The starting design is a 72-residue minibinder directed against an HD domain protein from Bacillota. All the structures and binding effects described here are predicted by computation, and none has been measured.

Target sequence: MTVRERLEAQEDELLSPLAARSRDAKRSHAMEECPFRTKFQRDRDRILHSKSFRRLKHKTQVYIVAGDHYRTRMTHSLEVAQISRTIARGLRLNEDLTEAIALGHDVGHTPFGHAGEAVMAEIIGHFAHNEQSLRMVEILERGGRGLNLTGAVRDGILNHTGKGCRRRSRDASCASPTALPTSATTMTTACARDSSMRATCRAR

Starting binder sequence: MDFEEKVIESFDDPELLSKMREILKNFPNLKSPEDQVEYFFYNVFDFKDELDEEDMEKIKKLLKDYFEKAKQ

The binder lays its third helix across the target. On that helix, Phe41, Tyr42 and Phe45 gather around the target loop containing Pro111 and Phe112, while Asp35 and Glu38 pair with target Arg135, and Asp46 with target Lys51 and Arg55. The binder's fourth helix runs beside target Val119, Glu122, Ile123 and Ile124, and its second helix reaches target Gly143.

Each variant below carries one mutation and is compared with the incumbent, the best design up to that point.

## Variant 1: position 67

The first variant has tyrosine in place of Phe67, a residue of the binder's fourth helix that rests against target Ile123 and Ile124. It ranks about level with the starting design, which remains the incumbent. Tyrosine touches the same isoleucines, and its added hydroxyl makes no evident contribution.

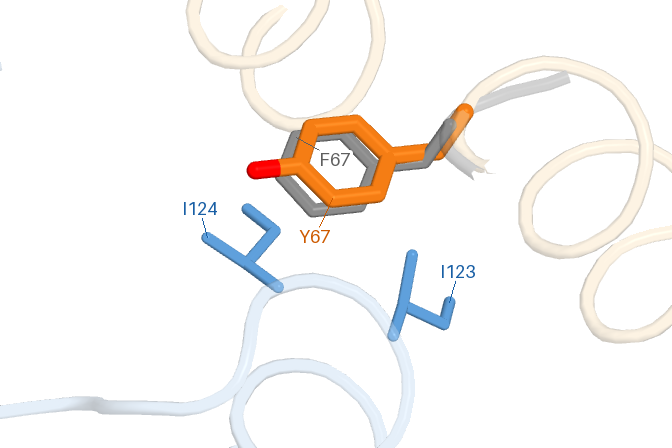
Tyrosine (orange) in place of binder Phe67 (gray), with target Ile123 and Ile124 (blue). The close-ups each come from a single predicted structure, whose polar contacts are dashed; the discussion ignores those that don't recur across predictions.

## Variant 2: position 67

Leucine in place of Phe67 presents an aliphatic side chain to the isoleucines that the ring covered. The ranking is essentially unchanged, and phenylalanine stays. Leucine also reaches target Ile123 and Ile124, suggesting that this patch accepts nonpolar side chains with or without a ring.

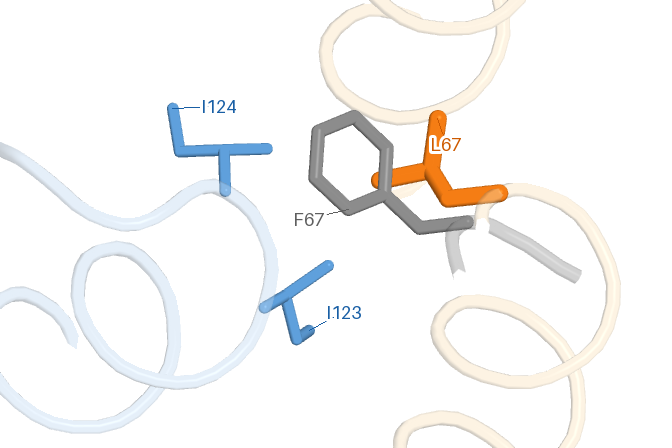
Leucine in place of binder Phe67, beside target Ile123 and Ile124.

## Variant 3: position 29

This variant puts aspartate in place of Asn29, which hydrogen-bonds from the binder's second helix to the backbone of target Gly143. The mutation is computed to be neutral and is not kept. Aspartate only grazes target Gly143 and Gly144, so the original hydrogen bond probably contributes little.

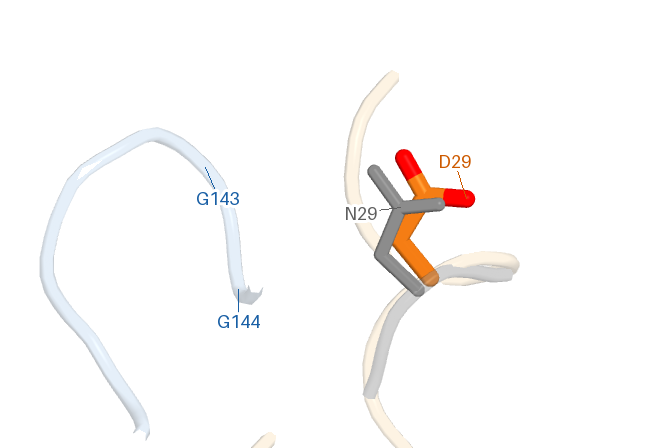
Aspartate in place of binder Asn29, near target Gly143 and Gly144.

## Variant 4: position 35

Lysine in place of Asp35 reverses the charge of a binder residue that forms a salt bridge with target Arg135. The variant ranks worse and is set aside. Its placement on the target is too uncertain for contacts to be read, but exchanging an attraction to arginine for a repulsion is a plausible cause.

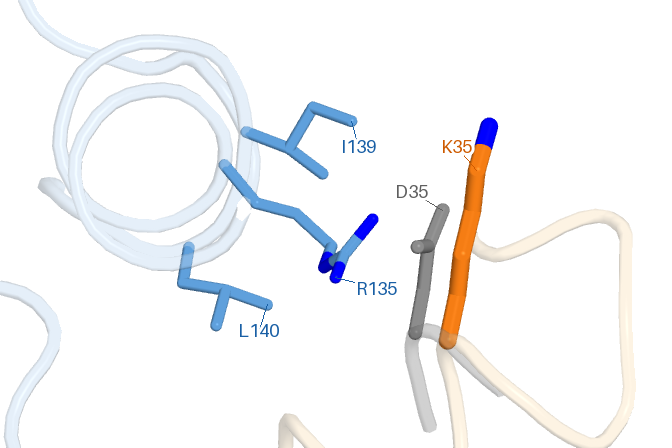
Lysine in place of binder Asp35, with target Arg135, Ile139 and Leu140.

## Variant 5: position 42

Binder Tyr42 lies against target Thr110, Pro111 and Met136, and hydrogen-bonds to Gln132 and the backbone of Gly108. With methionine in place of Tyr42, the ranking hardly moves, and the incumbent stands. Methionine gives up the hydrogen bonds but still touches Pro111 and Met136. Its flexible chain may fit this nonpolar surface well enough to offset the loss.

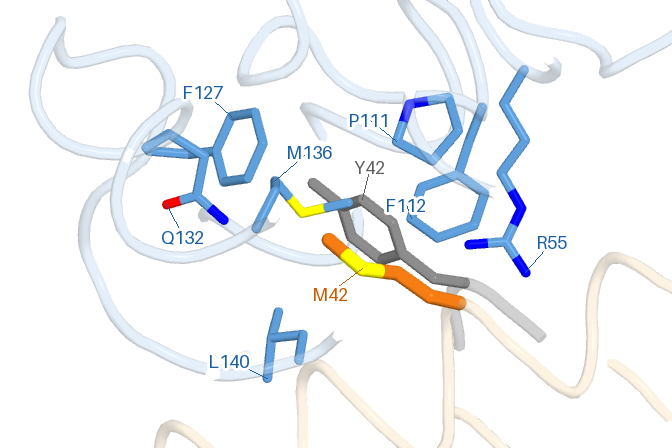
Methionine in place of binder Tyr42, amid target residues including Pro111, Gln132 and Met136.

## Variant 6: position 48

Next comes glutamate in place of Lys48, which touches target Phe112 from the loop after the binder's third helix. The mutation is computed to be strongly favorable, and this variant becomes the incumbent.

Glutamate contacts target His58, Pro111 and Phe112 and hydrogen-bonds to the Phe112 backbone. Binder Phe41 also gains contact with target Thr110 and Pro111. A carboxylate can accept a hydrogen bond from a backbone NH, which lysine cannot, and a negative charge probably suits a neighborhood that includes target Arg55 and Lys59.

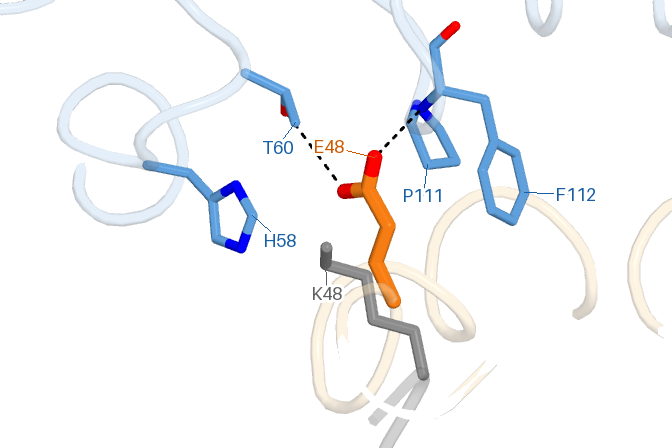
Glutamate in place of binder Lys48, with target His58, Thr60, Pro111 and Phe112.

## Variant 7: position 60

In the new incumbent, binder Lys60 lies along target Val119 and forms a salt bridge with Glu122. Asparagine in place of Lys60 ranks worse, so lysine is retained. The shorter, neutral side chain still meets Val119 but no longer reaches Glu122, and the missing charge pair is the likely cost.

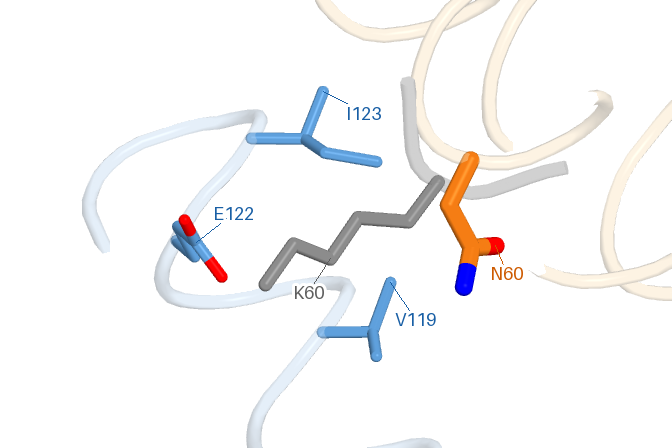
Asparagine in place of binder Lys60, beside target Val119, Glu122 and Ile123.

## Variant 8: position 35

Tyrosine in place of Asp35 brings an aromatic ring to the binder site that pairs with target Arg135. This mutation is computed to be unfavorable and is dropped. The ring settles against Arg135 and Ile139, and binder Glu34 picks up a salt bridge to the arginine, but apparently neither makes up for the aspartate. Together with the lysine variant, this suggests a preference for negative charge at position 35.

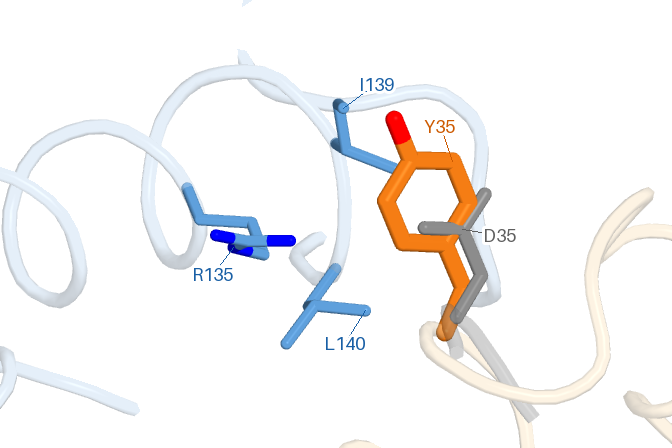
Tyrosine in place of binder Asp35, with target Arg135, Ile139 and Leu140.

## Variant 9: position 41

Binder Phe41 sits among target Thr110, Pro111, Phe112, Gly116, Val119 and Met120. The variant with histidine in place of Phe41 ranks far worse and is discarded. It yields no reliable model of the complex, so the explanation rests on the original site: a smaller, polar ring is probably a poor match for such hydrophobic surroundings.

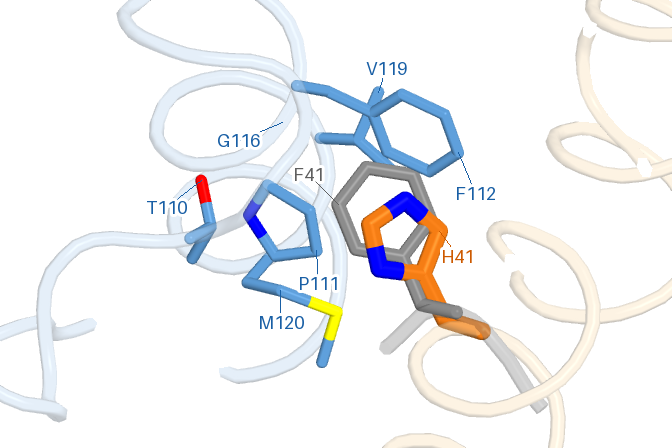
Histidine in place of binder Phe41, with target Thr110, Pro111, Phe112, Gly116, Val119 and Met120.

## Variant 10: position 49

Here the mutation is phenylalanine in place of Asp49, a binder loop residue that forms a salt bridge with target Lys59 in the incumbent. It is computed to be strongly unfavorable, and aspartate stays. How the variant would dock is unclear. Phenylalanine cannot supply the charge pair, and its bulk may also disturb the loop that holds binder Glu48.

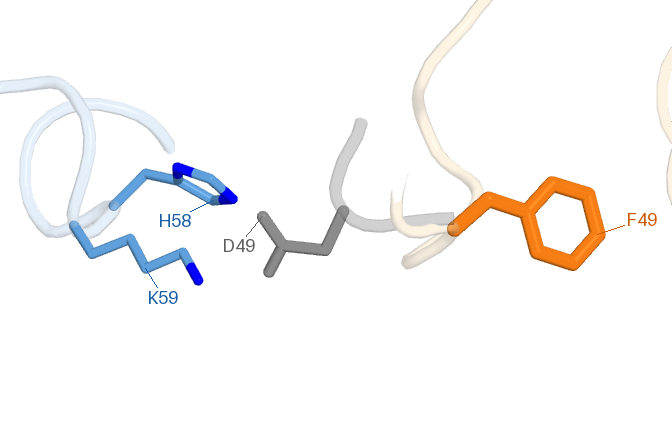
Phenylalanine in place of binder Asp49, with the variant laid onto the earlier design's pose near target His58 and Lys59.

## Variant 11: position 48

Glutamine in place of Glu48 keeps the shape but removes the charge of the binder residue that contacts target His58, Pro111 and Phe112. The variant ranks worse, leaving the incumbent unchanged. Glutamine touches only Phe112 and lacks the hydrogen bond to its backbone, and the neighboring salt bridge from binder Asp49 to target Lys59 disappears. The comparison suggests that the charge itself helps seat this loop.

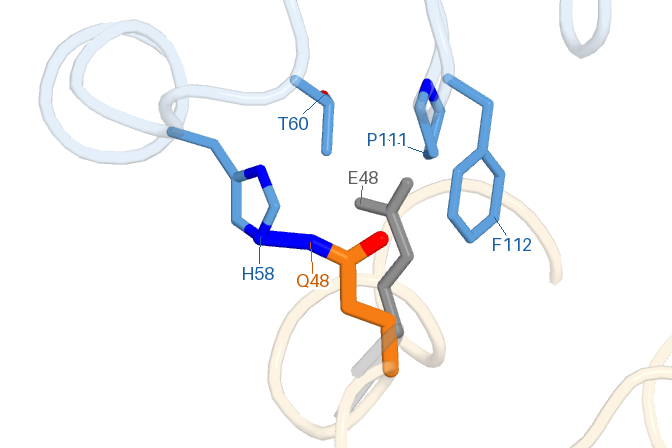
Glutamine in place of binder Glu48, with target His58, Thr60, Pro111 and Phe112.

## Variant 12: position 42

Phenylalanine in place of Tyr42 removes the hydroxyl through which the binder hydrogen-bonds to target Gly108 and Gln132. The computed effect is unfavorable, and tyrosine is kept.

The ring still lies against target Thr110, Pro111 and Met136, and now meets Met120, but both side-chain hydrogen bonds are gone. Their loss cannot be the whole explanation, since methionine also lacked them and was neutral in the starting design. Perhaps a rigid ring needs its polar anchor where a flexible chain can adjust, although the two tests also differ at binder position 48.

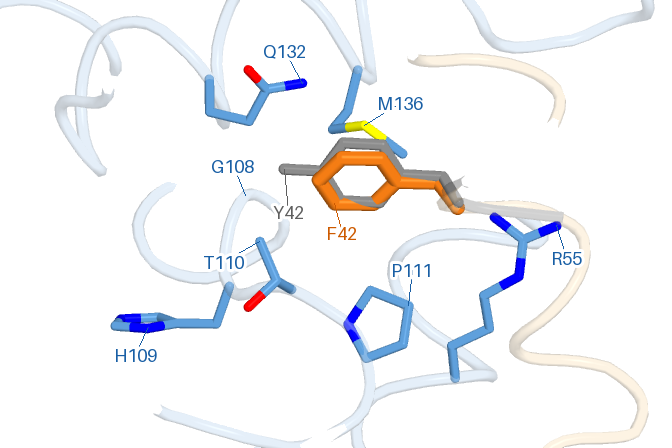
Phenylalanine in place of binder Tyr42, amid target residues including Gly108, Pro111, Gln132 and Met136.

## Variant 13: position 67

Tyrosine in place of Phe67, over target Ile123 and Ile124, is now tested in the binder that carries Glu48. The variant ranks better and takes over as the incumbent.

Tyrosine touches the same isoleucines, while binder Lys60 gains contact with target Ile123 and binder Lys64 with target Glu122. The fourth helix may therefore sit more snugly. The hydroxyl has no evident partner, and the same mutation was neutral earlier, so its benefit seems to depend on the rest of the binder.

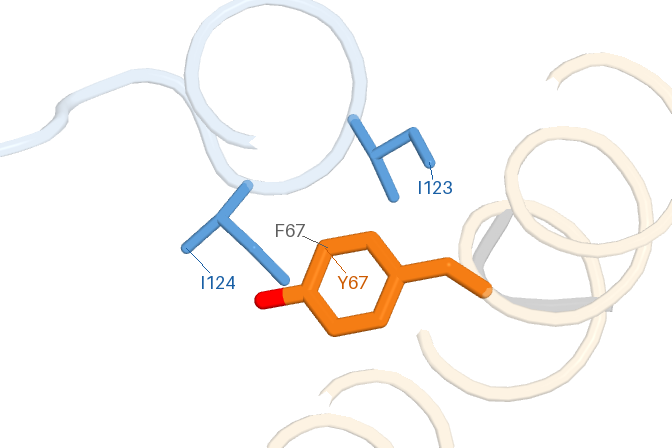
Tyrosine in place of binder Phe67, against target Ile123 and Ile124.

## Variant 14: position 48

In the current model, binder Glu48 hydrogen-bonds to target His58, Thr60 and the backbone of Phe112, and also touches Pro111. Histidine in place of Glu48 is computed to be unfavorable and is not carried forward. It keeps only the contact and hydrogen bond with His58. As the lysine and glutamine comparisons also suggest, a carboxylate appears better able to engage the donors on both target loops.

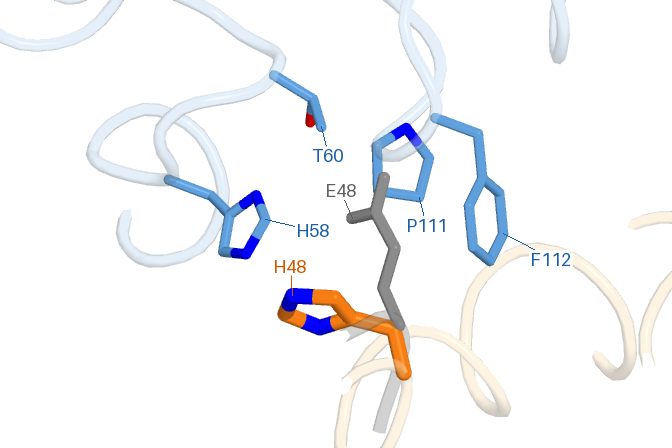
Histidine in place of binder Glu48, with target His58, Thr60, Pro111 and Phe112.

## Variant 15: position 45

This variant has asparagine in place of Phe45, whose ring extends from the binder's third helix to target Arg55, His58, Gln61, Thr110 and Pro111. It ranks far worse, and the incumbent holds. Only the Pro111 contact survives. A small amide probably leaves unfilled the space that the ring occupied between these parts of the target.

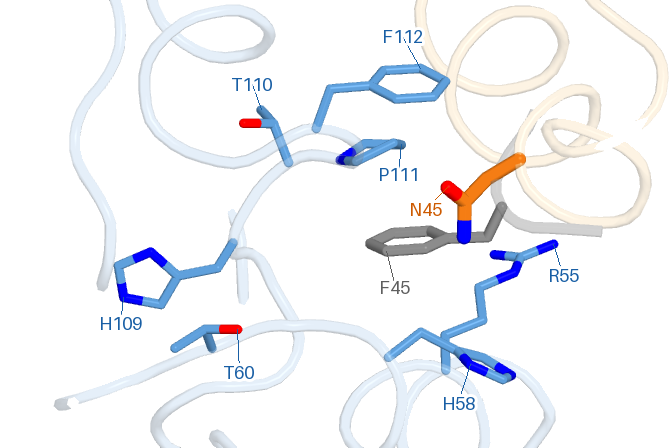
Asparagine in place of binder Phe45, amid target residues including Arg55, His58, Thr110 and Pro111.

## Variant 16: position 63

Isoleucine in place of Leu63 moves the branch point of a binder side chain that leans on target Ile123. The variant ranks worse, so leucine remains. Isoleucine still touches Ile123, but binder Lys60 and Lys64 lose packing against target Glu122, and Lys60 also loses Ile123. Branching next to the backbone is less comfortable in a helix and may shift the fourth helix.

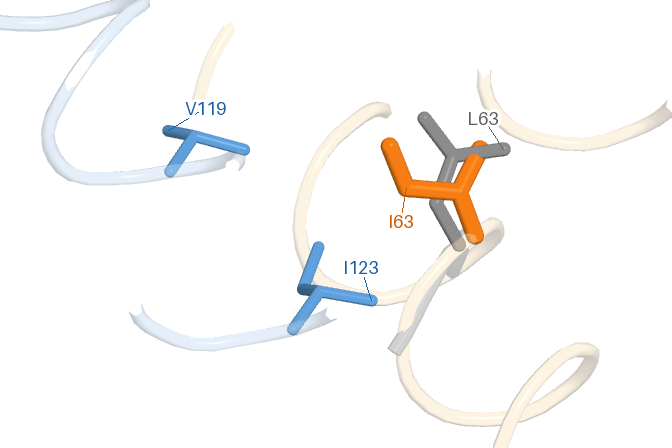
Isoleucine in place of binder Leu63, beside target Val119 and Ile123.

## Variant 17: position 34

Binder Glu34 lies against target Ile124 and Arg135. Glutamine in place of Glu34 is computed to be favorable, and the variant becomes the incumbent. Glutamine touches the same residues, so the contacts do not explain the gain. One possibility is that a neutral amide eases the crowding of negative charge beside binder Asp35 and Glu38, which already pair with the arginine.

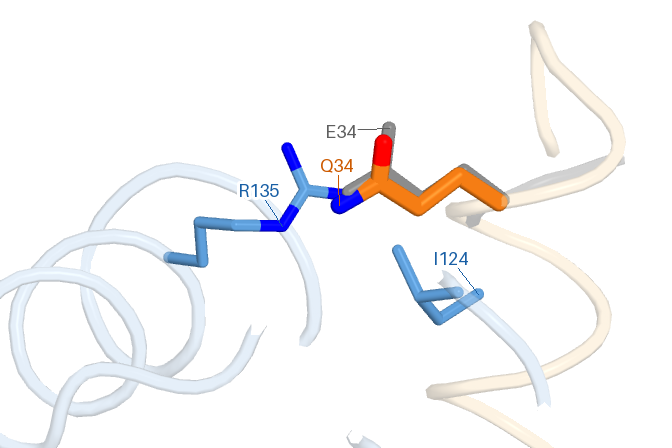
Glutamine in place of binder Glu34, with target Ile124 and Arg135.

## Variant 18: position 44

Leucine in place of Val44 lengthens a side chain on the binder's third helix that touches target Pro111 and Phe112. This variant ranks better, and the mutation is kept.

Leucine contacts only Phe112. Elsewhere, binder Tyr42 gains contact with target Pro111 and binder Asn26 hydrogen-bonds to the target Gly143 backbone, while some other contacts are lost. The contacts give no clear cause, though leucine's greater helix propensity and longer reach may both help.

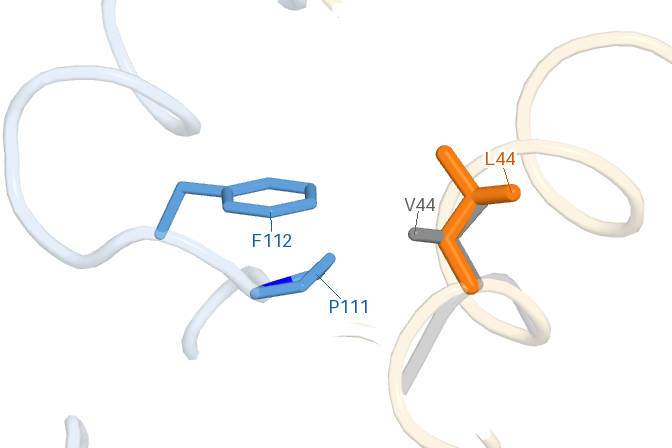
Leucine in place of binder Val44, beside target Pro111 and Phe112.

## The resulting design

The best design overall combines Gln34, Leu44, Glu48 and Tyr67. It ranks far better than the starting design, and its interface is predicted with confidence.

Final binder sequence: MDFEEKVIESFDDPELLSKMREILKNFPNLKSPQDQVEYFFYNLFDFEDELDEEDMEKIKKLLKDYYEKAKQ

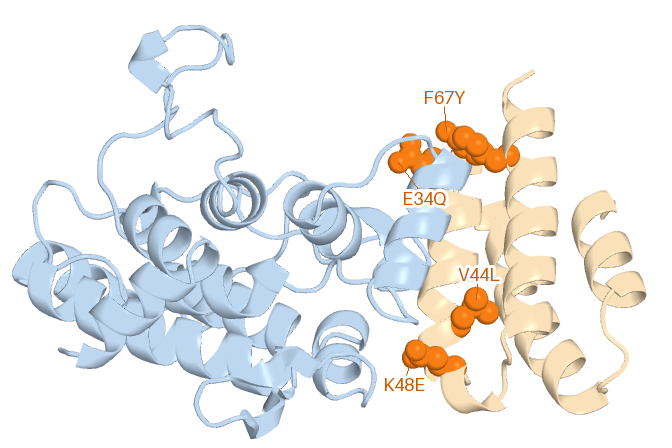
The final complex, with the target in pale blue, the binder in pale orange and the side chains that differ from the start as orange spheres.

## What the target asks of a binder

The predictions favor a hydrophobic center around target Pro111 and Phe112. Binder Phe41 and Phe45 carry this part of the interface, and a smaller polar residue at either position is computed to be very costly. Leucine is preferred to valine at position 44. At position 42, tyrosine is favored over phenylalanine, although methionine is tolerated in the starting design.

Around this center, the predictions favor well-placed charges: glutamate at binder position 48 for target His58, Thr60 and the Phe112 backbone, aspartate at 49 for Lys59, aspartate at 35 for Arg135, and lysine at 60 for Glu122. Glutamate at 48 gives the largest computed gain. Binder Glu38 and Asp46 also form salt bridges but are untested. More negative charge is not always preferred, since glutamine outranks glutamate at 34 and aspartate adds nothing at 29.

Along target Ile123 and Ile124, the predictions favor leucine at binder position 63 and, once Glu48 is present, tyrosine at 67. They argue against isoleucine at 63, against polar replacements for the central phenylalanines, and against giving up the charges at 35, 48, 49 and 60.